# Mutating a minibinder against a Nocardia S1 motif protein

The target is the S1 motif domain-containing protein from Nocardia cyriacigeorgica.

Target sequence: MNSGTENDPERFVNTAAEGVVVAVFRWGIVVDLGLPHPGFIDPLYIDDGDNYEVGDSVSGTILAYIPESRQFRLLPVGKVPVADRMKWLKGIRDDVVRMVSGGASLMETFNFVDKNWPSPMTPQLFGWIVSASVNRPLARLSELEIPNPDTASIAKISQCENMWRDIIRDAGLS

Starting binder: MDFEELLELLKEEVKEYFPDDEELFEEFIEDFKEYAEYAQKQGYSKEQIVRIFVYNYIDYYFKIRRILND

Predicted starting complex, target first:
């Protein structure tokens, strides 16, 4: 250990940090940690119900210092790391592609993804998983209300399945 | 700072990754503009603005695409 290590940003890695959101972008959230470098929250940590706004307090763990961006990558408290999320996506991706290409219904596809994803499924997360799996920007998926088959009318279920089918066909996926 | 100058630096930095979809291209430029306005207020140089944006945005974009394409 030498005198230069006190200024080494790596010393903060794996430590708890608290900060305030100073910017919110579609591709990430910038946090003032009161440290020599800002924190950055990967947009893949934004789950349904999250509403990061400038001025919000956040807590997390510093996972890494990224010299290229001069930022700390921050894991918010209670979130599953992005690396694990990517591992889970890899585990189901081929099946999702096969289902969509084979003409699976919305409900068949949703139930498969929901069953095989370890965290609560939201319409936004479902849309992201399908879009990521088939490598297409399926923006209209975020507009789908996933019907509850126990309570939704037959007409509503049919409407949602028609929208799903149109989205998939318009993207050239079958 | 001159946004057109920033845009030329951005284009050079990402020339291999330029989207060929017009809608995605427009989104990319709009996202960059929003970041550039923030980063200019923070006092970042034009080179820093482009490099930080590209690193964060390309990491986000490629993380998704790598999963999909491998």
């Amino acid at each position: 250990m030498n005198s230069g290590t006190e200024n080494d940003p790596e010393r903060f890695v794996n430590t708890a940090a608290e900060g305030v959101v100073v910017a919110v972008f579609r591709w990430g959230i910038v946090v003032d940690l009161g440290l020599p470098h800002p924190g950055f929250i990967d947009p893949l940590y934004i789950d349904d119900g999250d509403n990061y706004e400038v001025g919000d307090s956040v807590s997390g763990t510093i996972l890494a210092y990224i010299p290229e961006s001069r930022q700390f990558r921050l894991l918010p408290v209670g979130k599953v790391p992005v690396a694990d999320r990517m591992k889970w996506l890899k585990g189901i991706r081929d099946d999702v592609v096969r289902m969509v290409s084979g003409g699976a219904s919305l409900m068949e596809t949703f139930n498969f993804v929901d069953k095989n994803w370890p965290s609560p499924m939201t319409p936004q997360l479902f849309g992201w998983i399908v879009s990521a799996s088939v490598n297409r920007p399926l923006a209209r998926l975020s507009e789908l209300e996933i019907p509850n088959p126990d309570t939704a009318s037959i007409a509503k279920i049919s409407q949602c399945e028609n929208m799903w089918r149109d989205i998939i066909r318009d993207a050239g996926l079958s | 700072m001159d946004f057109e100058e920033l845009l030329e630096l951005l284009k050079e930095e990402v020339k291999e990754y330029f989207p060929d979809d017009e809608e995605l291209f427009e989104e990319f430029i709009e996202d960059f503009k929003e970041y550039a306005e923030y980063a200019q207020k923070q006092g970042y140089s034009k080179e820093q603005i482009v490099r930080i944006f590209v690193y964060n945005y390309i990491d986000y974009y490629f993380k998704i695409r790598r999963i999909l394409n491998d």

All structures and outcomes here are predicted by computation, and none has been measured.

## 1. Y61V

Computed binding goes down with Y61V, so the starting design remains the baseline. Neither tyrosine nor valine holds a steady target contact from this site in binder helix 3, although binder I67 loses its packing against target K90. The contacts at position 61 do not explain the drop.

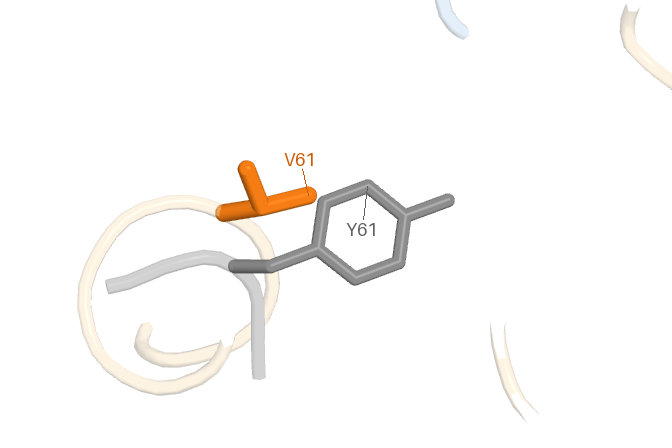
Y61V, with the old side chain gray and the new one orange; target residues, blue in close-ups, are too distant to be drawn. In every panel, a dashed line is a polar contact in that particular model; the discussion ignores those that don't recur across predictions.

## 2. D59Y

D59Y lowers computed binding and is dropped. In helix 3, binder D59 forms a salt bridge with target R73 while lying near the like charge of target D42. Tyrosine removes both interactions and finds no lasting partner, and binder Y60 and I64 slip off target W27 and A132, respectively. Relief from repulsion apparently does not cover these losses.

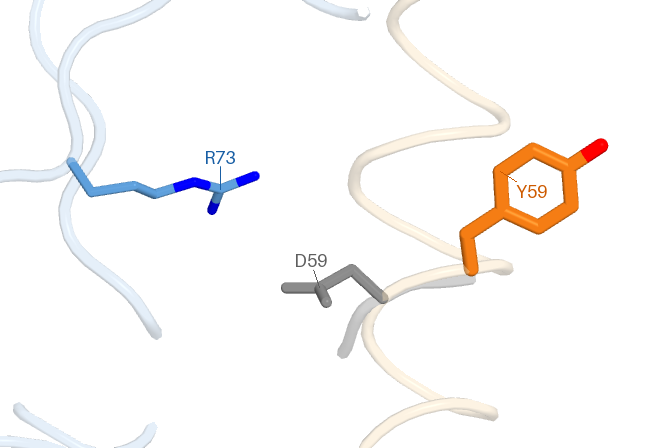
D59Y beside target R73.

## 3. E34W

With E34W, computed binding goes down sharply, and the baseline stays. Binder E34, in helix 2, rests against target F25, whereas the tryptophan variant cannot be placed reliably on the target. The large indole may not fit there, though the uncertain structure cannot confirm this.

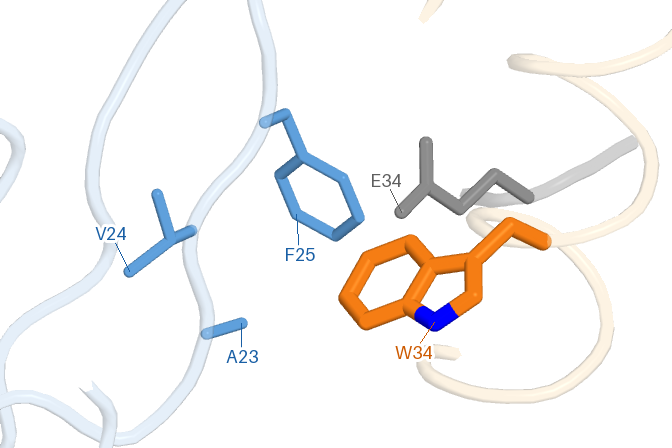
E34W laid onto the earlier design's pose, with target A23, V24 and F25.

## 4. E34S

Computed binding falls with E34S, which is not kept. Serine only grazes target F25 and W27, and binder I67 loses contact with target K90. Together with the tryptophan variant, this suggests that glutamate's flexible stem reaches the F25 ring without crowding it.

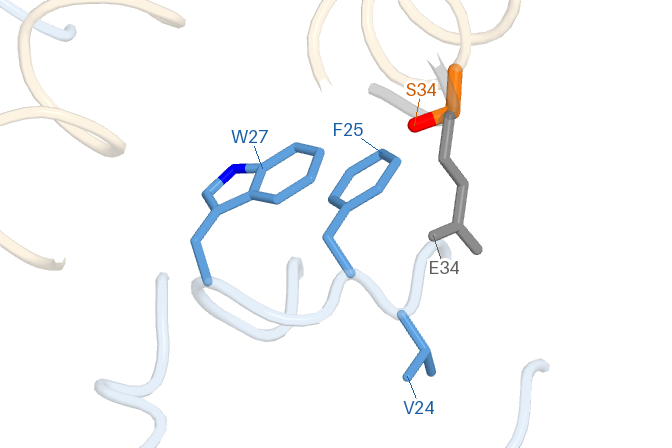
E34S with target V24, F25 and W27.

## 5. F53I

F53I sends computed binding far down and is discarded. Binder F53, in helix 3, lies against target W27; with isoleucine, no dependable binding arrangement emerges. Both side chains are hydrophobic, so the shape and reach of the aromatic ring probably matter.

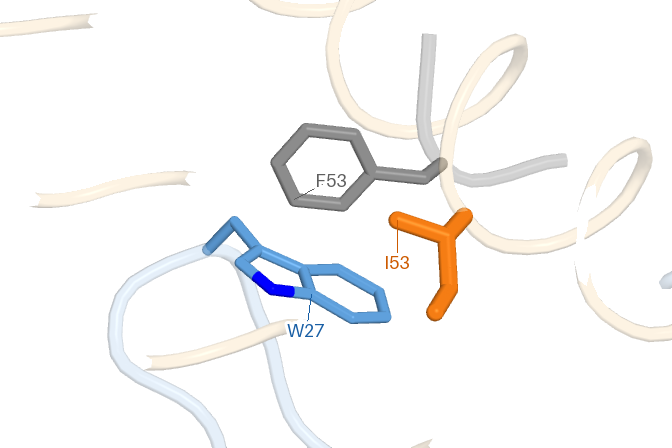
F53I beside target W27.

## 6. D31T

Computed binding drops steeply with D31T, leaving the baseline unchanged. From helix 2, binder D31 makes a salt bridge to target R26 and touches target W27. The variant's placement is too uncertain to read contacts from, but neutral threonine cannot supply that charge pairing, a plausible cause.

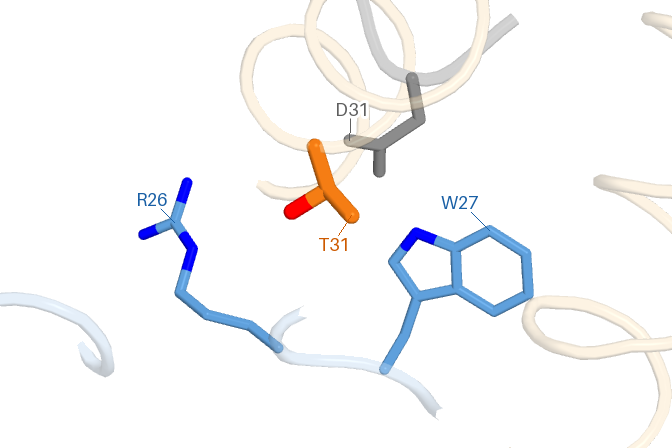
D31T with target R26 and W27.

## 7. N56D

The N56D mutation takes computed binding down and is set aside. Binder N56, in helix 3, sits against target W27 and F40 and hydrogen-bonds to target Q71 and R73. Aspartate keeps the packing and the Q71 bond and forms a salt bridge to R73, but binder D59 loses its own bridge to that arginine. Binder Y60 also shifts from target W27 to D42. The new charge may displace existing interactions more than it adds to them.

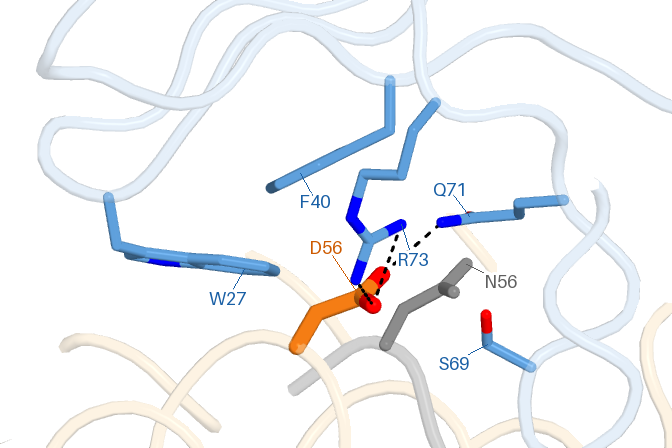
N56D among target W27, F40, S69, Q71 and R73.

## 8. N69Q

Computed binding stays about level with N69Q, so the baseline keeps asparagine. At the end of helix 3, packing against target N135 becomes a hydrogen bond, and binder R65 also bonds to N135. These polar contacts bring no clear benefit, perhaps because they only replace bonds to water.

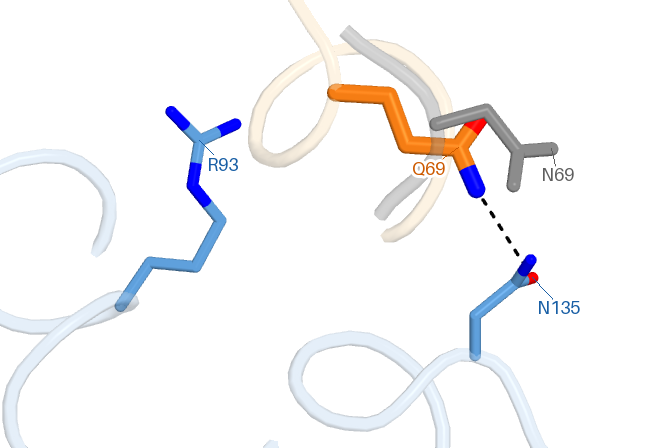
N69Q with target R93 and N135.

## 9. E27K

Under E27K, computed binding goes down, and the mutation is not carried forward. Binder E27, in helix 2, forms a salt bridge with target R26. Lysine still touches that arginine but puts positive charge beside positive charge, which likely contributes to the decline. Farther away, binder I67 and L68 lose their contacts with target K90 and R93, respectively.

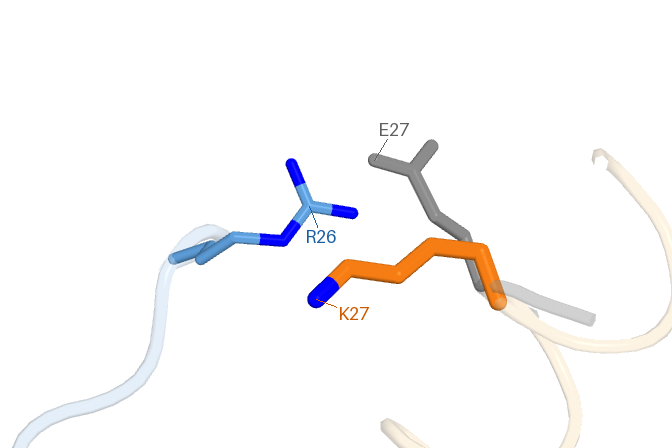
E27K beside target R26, with the old binder laid onto the new pose.

## 10. N56Q

N56Q reduces computed binding, and the baseline holds. Glutamine keeps contact with target F40 and Q71, but trades packing against target W27 for a hydrogen bond and no longer bonds to target R73. Binder I64 and I67 also come away from target W128 and K90. Considering aspartate as well, the site seems to suit a side chain that is both short and neutral.

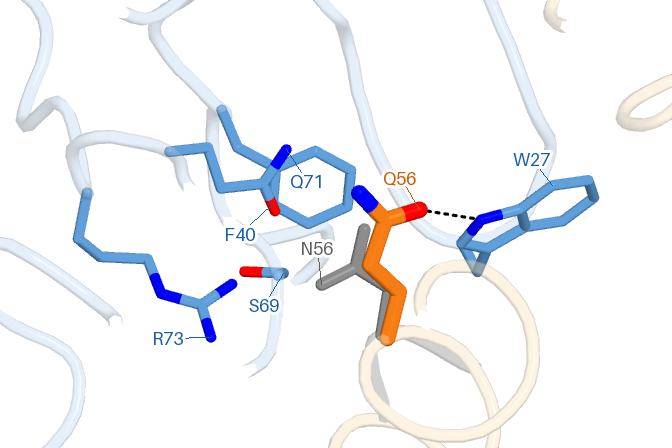
N56Q among target W27, F40, S69, Q71 and R73.

## 11. Q48N

Computed binding is essentially unchanged by Q48N, which is not adopted. Either amide at this helix 3 position only brushes target R70, so shortening the side chain probably has little to disturb.

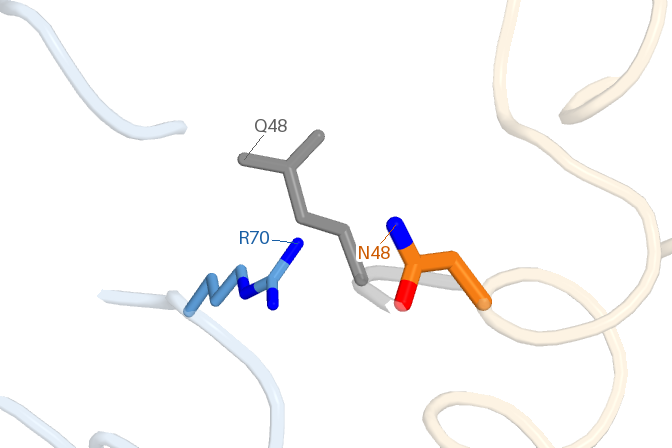
Q48N near target R70.

## 12. L24F

With L24F, computed binding goes up, and this variant becomes the baseline. Binder L24, in helix 2, hardly reaches target P137, while phenylalanine settles against it. Aromatic faces pair well with proline rings, which may explain the gain.

Elsewhere, binder D31, R51 and Y57 gain packing against target R26, E68 and W128, respectively. Binder E27 and D59 lose their salt bridges, so those pairings appear dispensable in this arrangement.

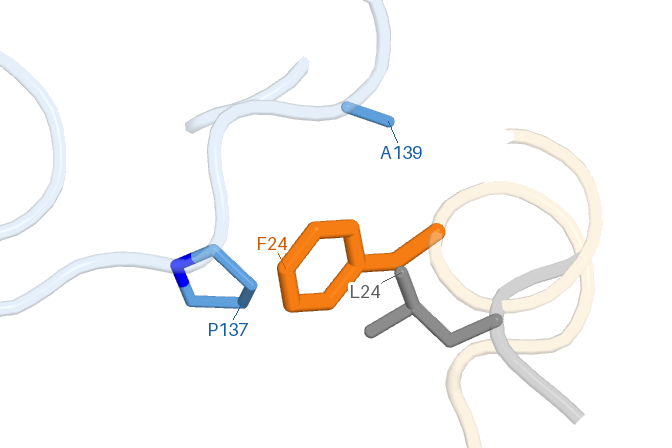
L24F with target P137 and A139.

## 13. K63R

K63R raises computed binding and joins L24F in the baseline. Binder K63, in helix 3, pairs with target D42 in the starting design, but has no persistent target contact once L24F is present. Arginine has none either, so direct contacts leave the gain unexplained.

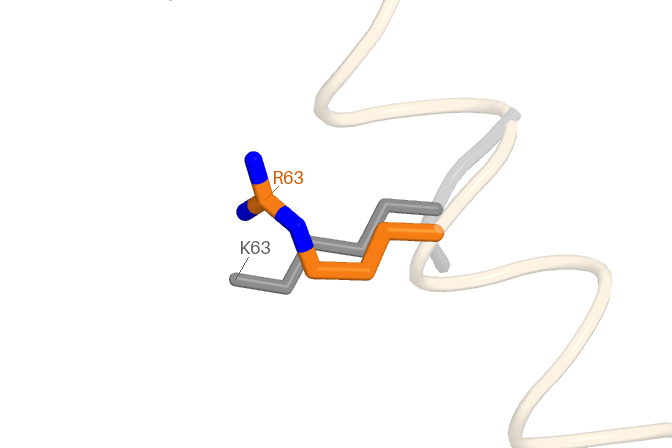
K63R, with no target residue near enough to be drawn.

## 14. I52S

Computed binding goes down heavily with I52S, and the baseline keeps isoleucine. Both side chains touch target S69 from helix 3, but serine offers much less nonpolar surface. Binder D21, E27 and D31 lose contacts with target P137, S142 and R26, respectively, while binder Y57 and Y61 find new ones with target R26 and R136. Isoleucine's bulk may help seat the whole binder.

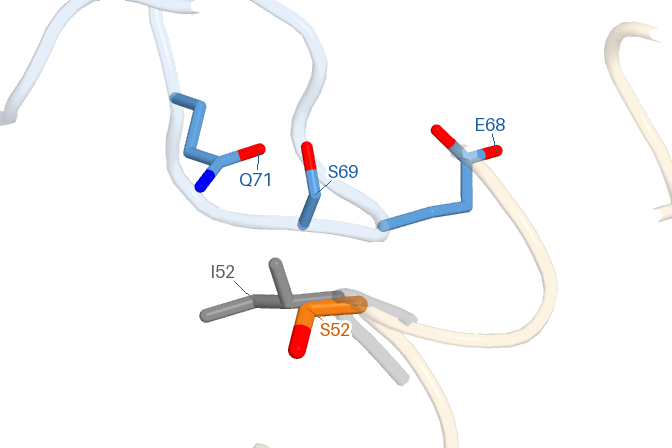
I52S with target E68, S69 and Q71.

## 15. I67L

I67L brings a large fall in computed binding and is dropped. Near the end of helix 3, binder I67 nestles against target M86 and K90, whereas leucine only skims K90. The distant contacts of binder D21 and F24 with target P137 also disappear. Since isoleucine and leucine are isomers, the position of the branch probably decides the fit.

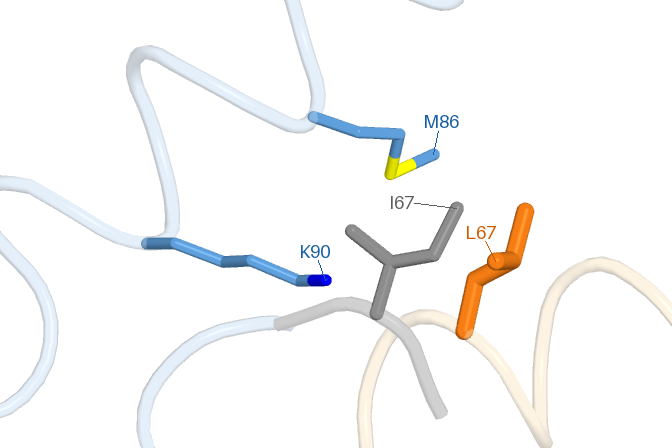
I67L with target M86 and K90.

## 16. L68I

Computed binding falls far below the baseline with L68I, which is not kept. Binder L68, in helix 3, lies among target M86, L89, K90 and A132. Isoleucine retains L89 and A132 but exchanges M86 and K90 for target R93, I129 and S133, and binder R65 loses its hydrogen bond to the backbone of target N135. Branching closer to the backbone may shift the helix end, at a cost the new contacts do not repay.

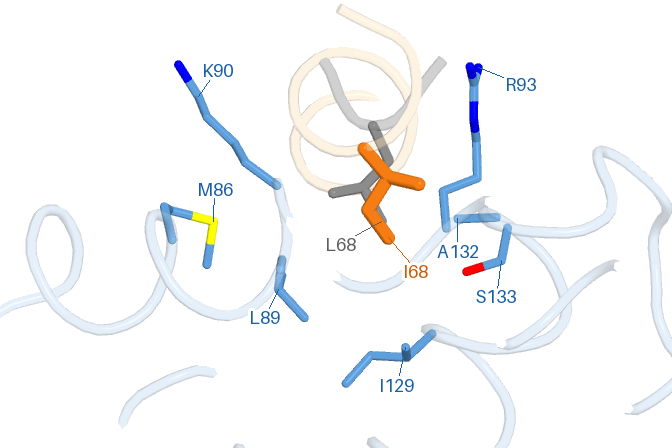
L68I among target M86, L89, K90, R93, I129, A132 and S133.

## The final design and what the predictions favor

The best design carries L24F and K63R. Its computed binding is far above that of the start, and its interface is predicted with confidence.

Final binder: MDFEELLELLKEEVKEYFPDDEEFFEEFIEDFKEYAEYAQKQGYSKEQIVRIFVYNYIDYYFRIRRILND

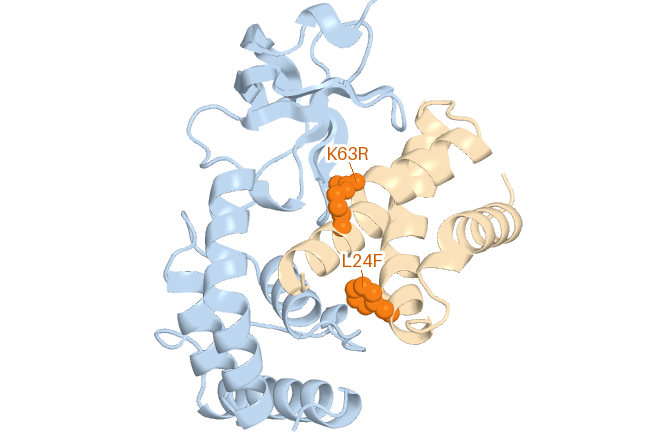
The final complex, with the target pale blue, the binder pale orange, and the side chains changed by L24F and K63R as orange spheres.

The predictions favor aromatic packing around target F25 and W27, supplied by binder Y35, Y38, F53 and Y57, although only F53 is probed by mutation. Beside this patch, they favor binder aspartate at 31 to pair with target R26, glutamate at 34 to reach target F25, and a short, neutral asparagine at 56 to bond with target Q71 and R73. Toward the edges, they prefer phenylalanine at binder position 24 against target P137, isoleucine at 52 and, for unclear reasons, arginine at 63.

Binder Y60, Y61, I64, I67 and L68 cover another largely nonpolar patch, which includes target M86, L89, W128 and A132. Shape appears to matter closely here, with isoleucine preferred at 67 and leucine at 68.

On the binder, the predictions disfavor lysine at 27 beside target R26, very large or very small residues at 34, valine at 61 and tyrosine at 59. An added hydrogen bond or salt bridge does not by itself raise computed binding, so each mutation is best judged by what happens across the whole interface.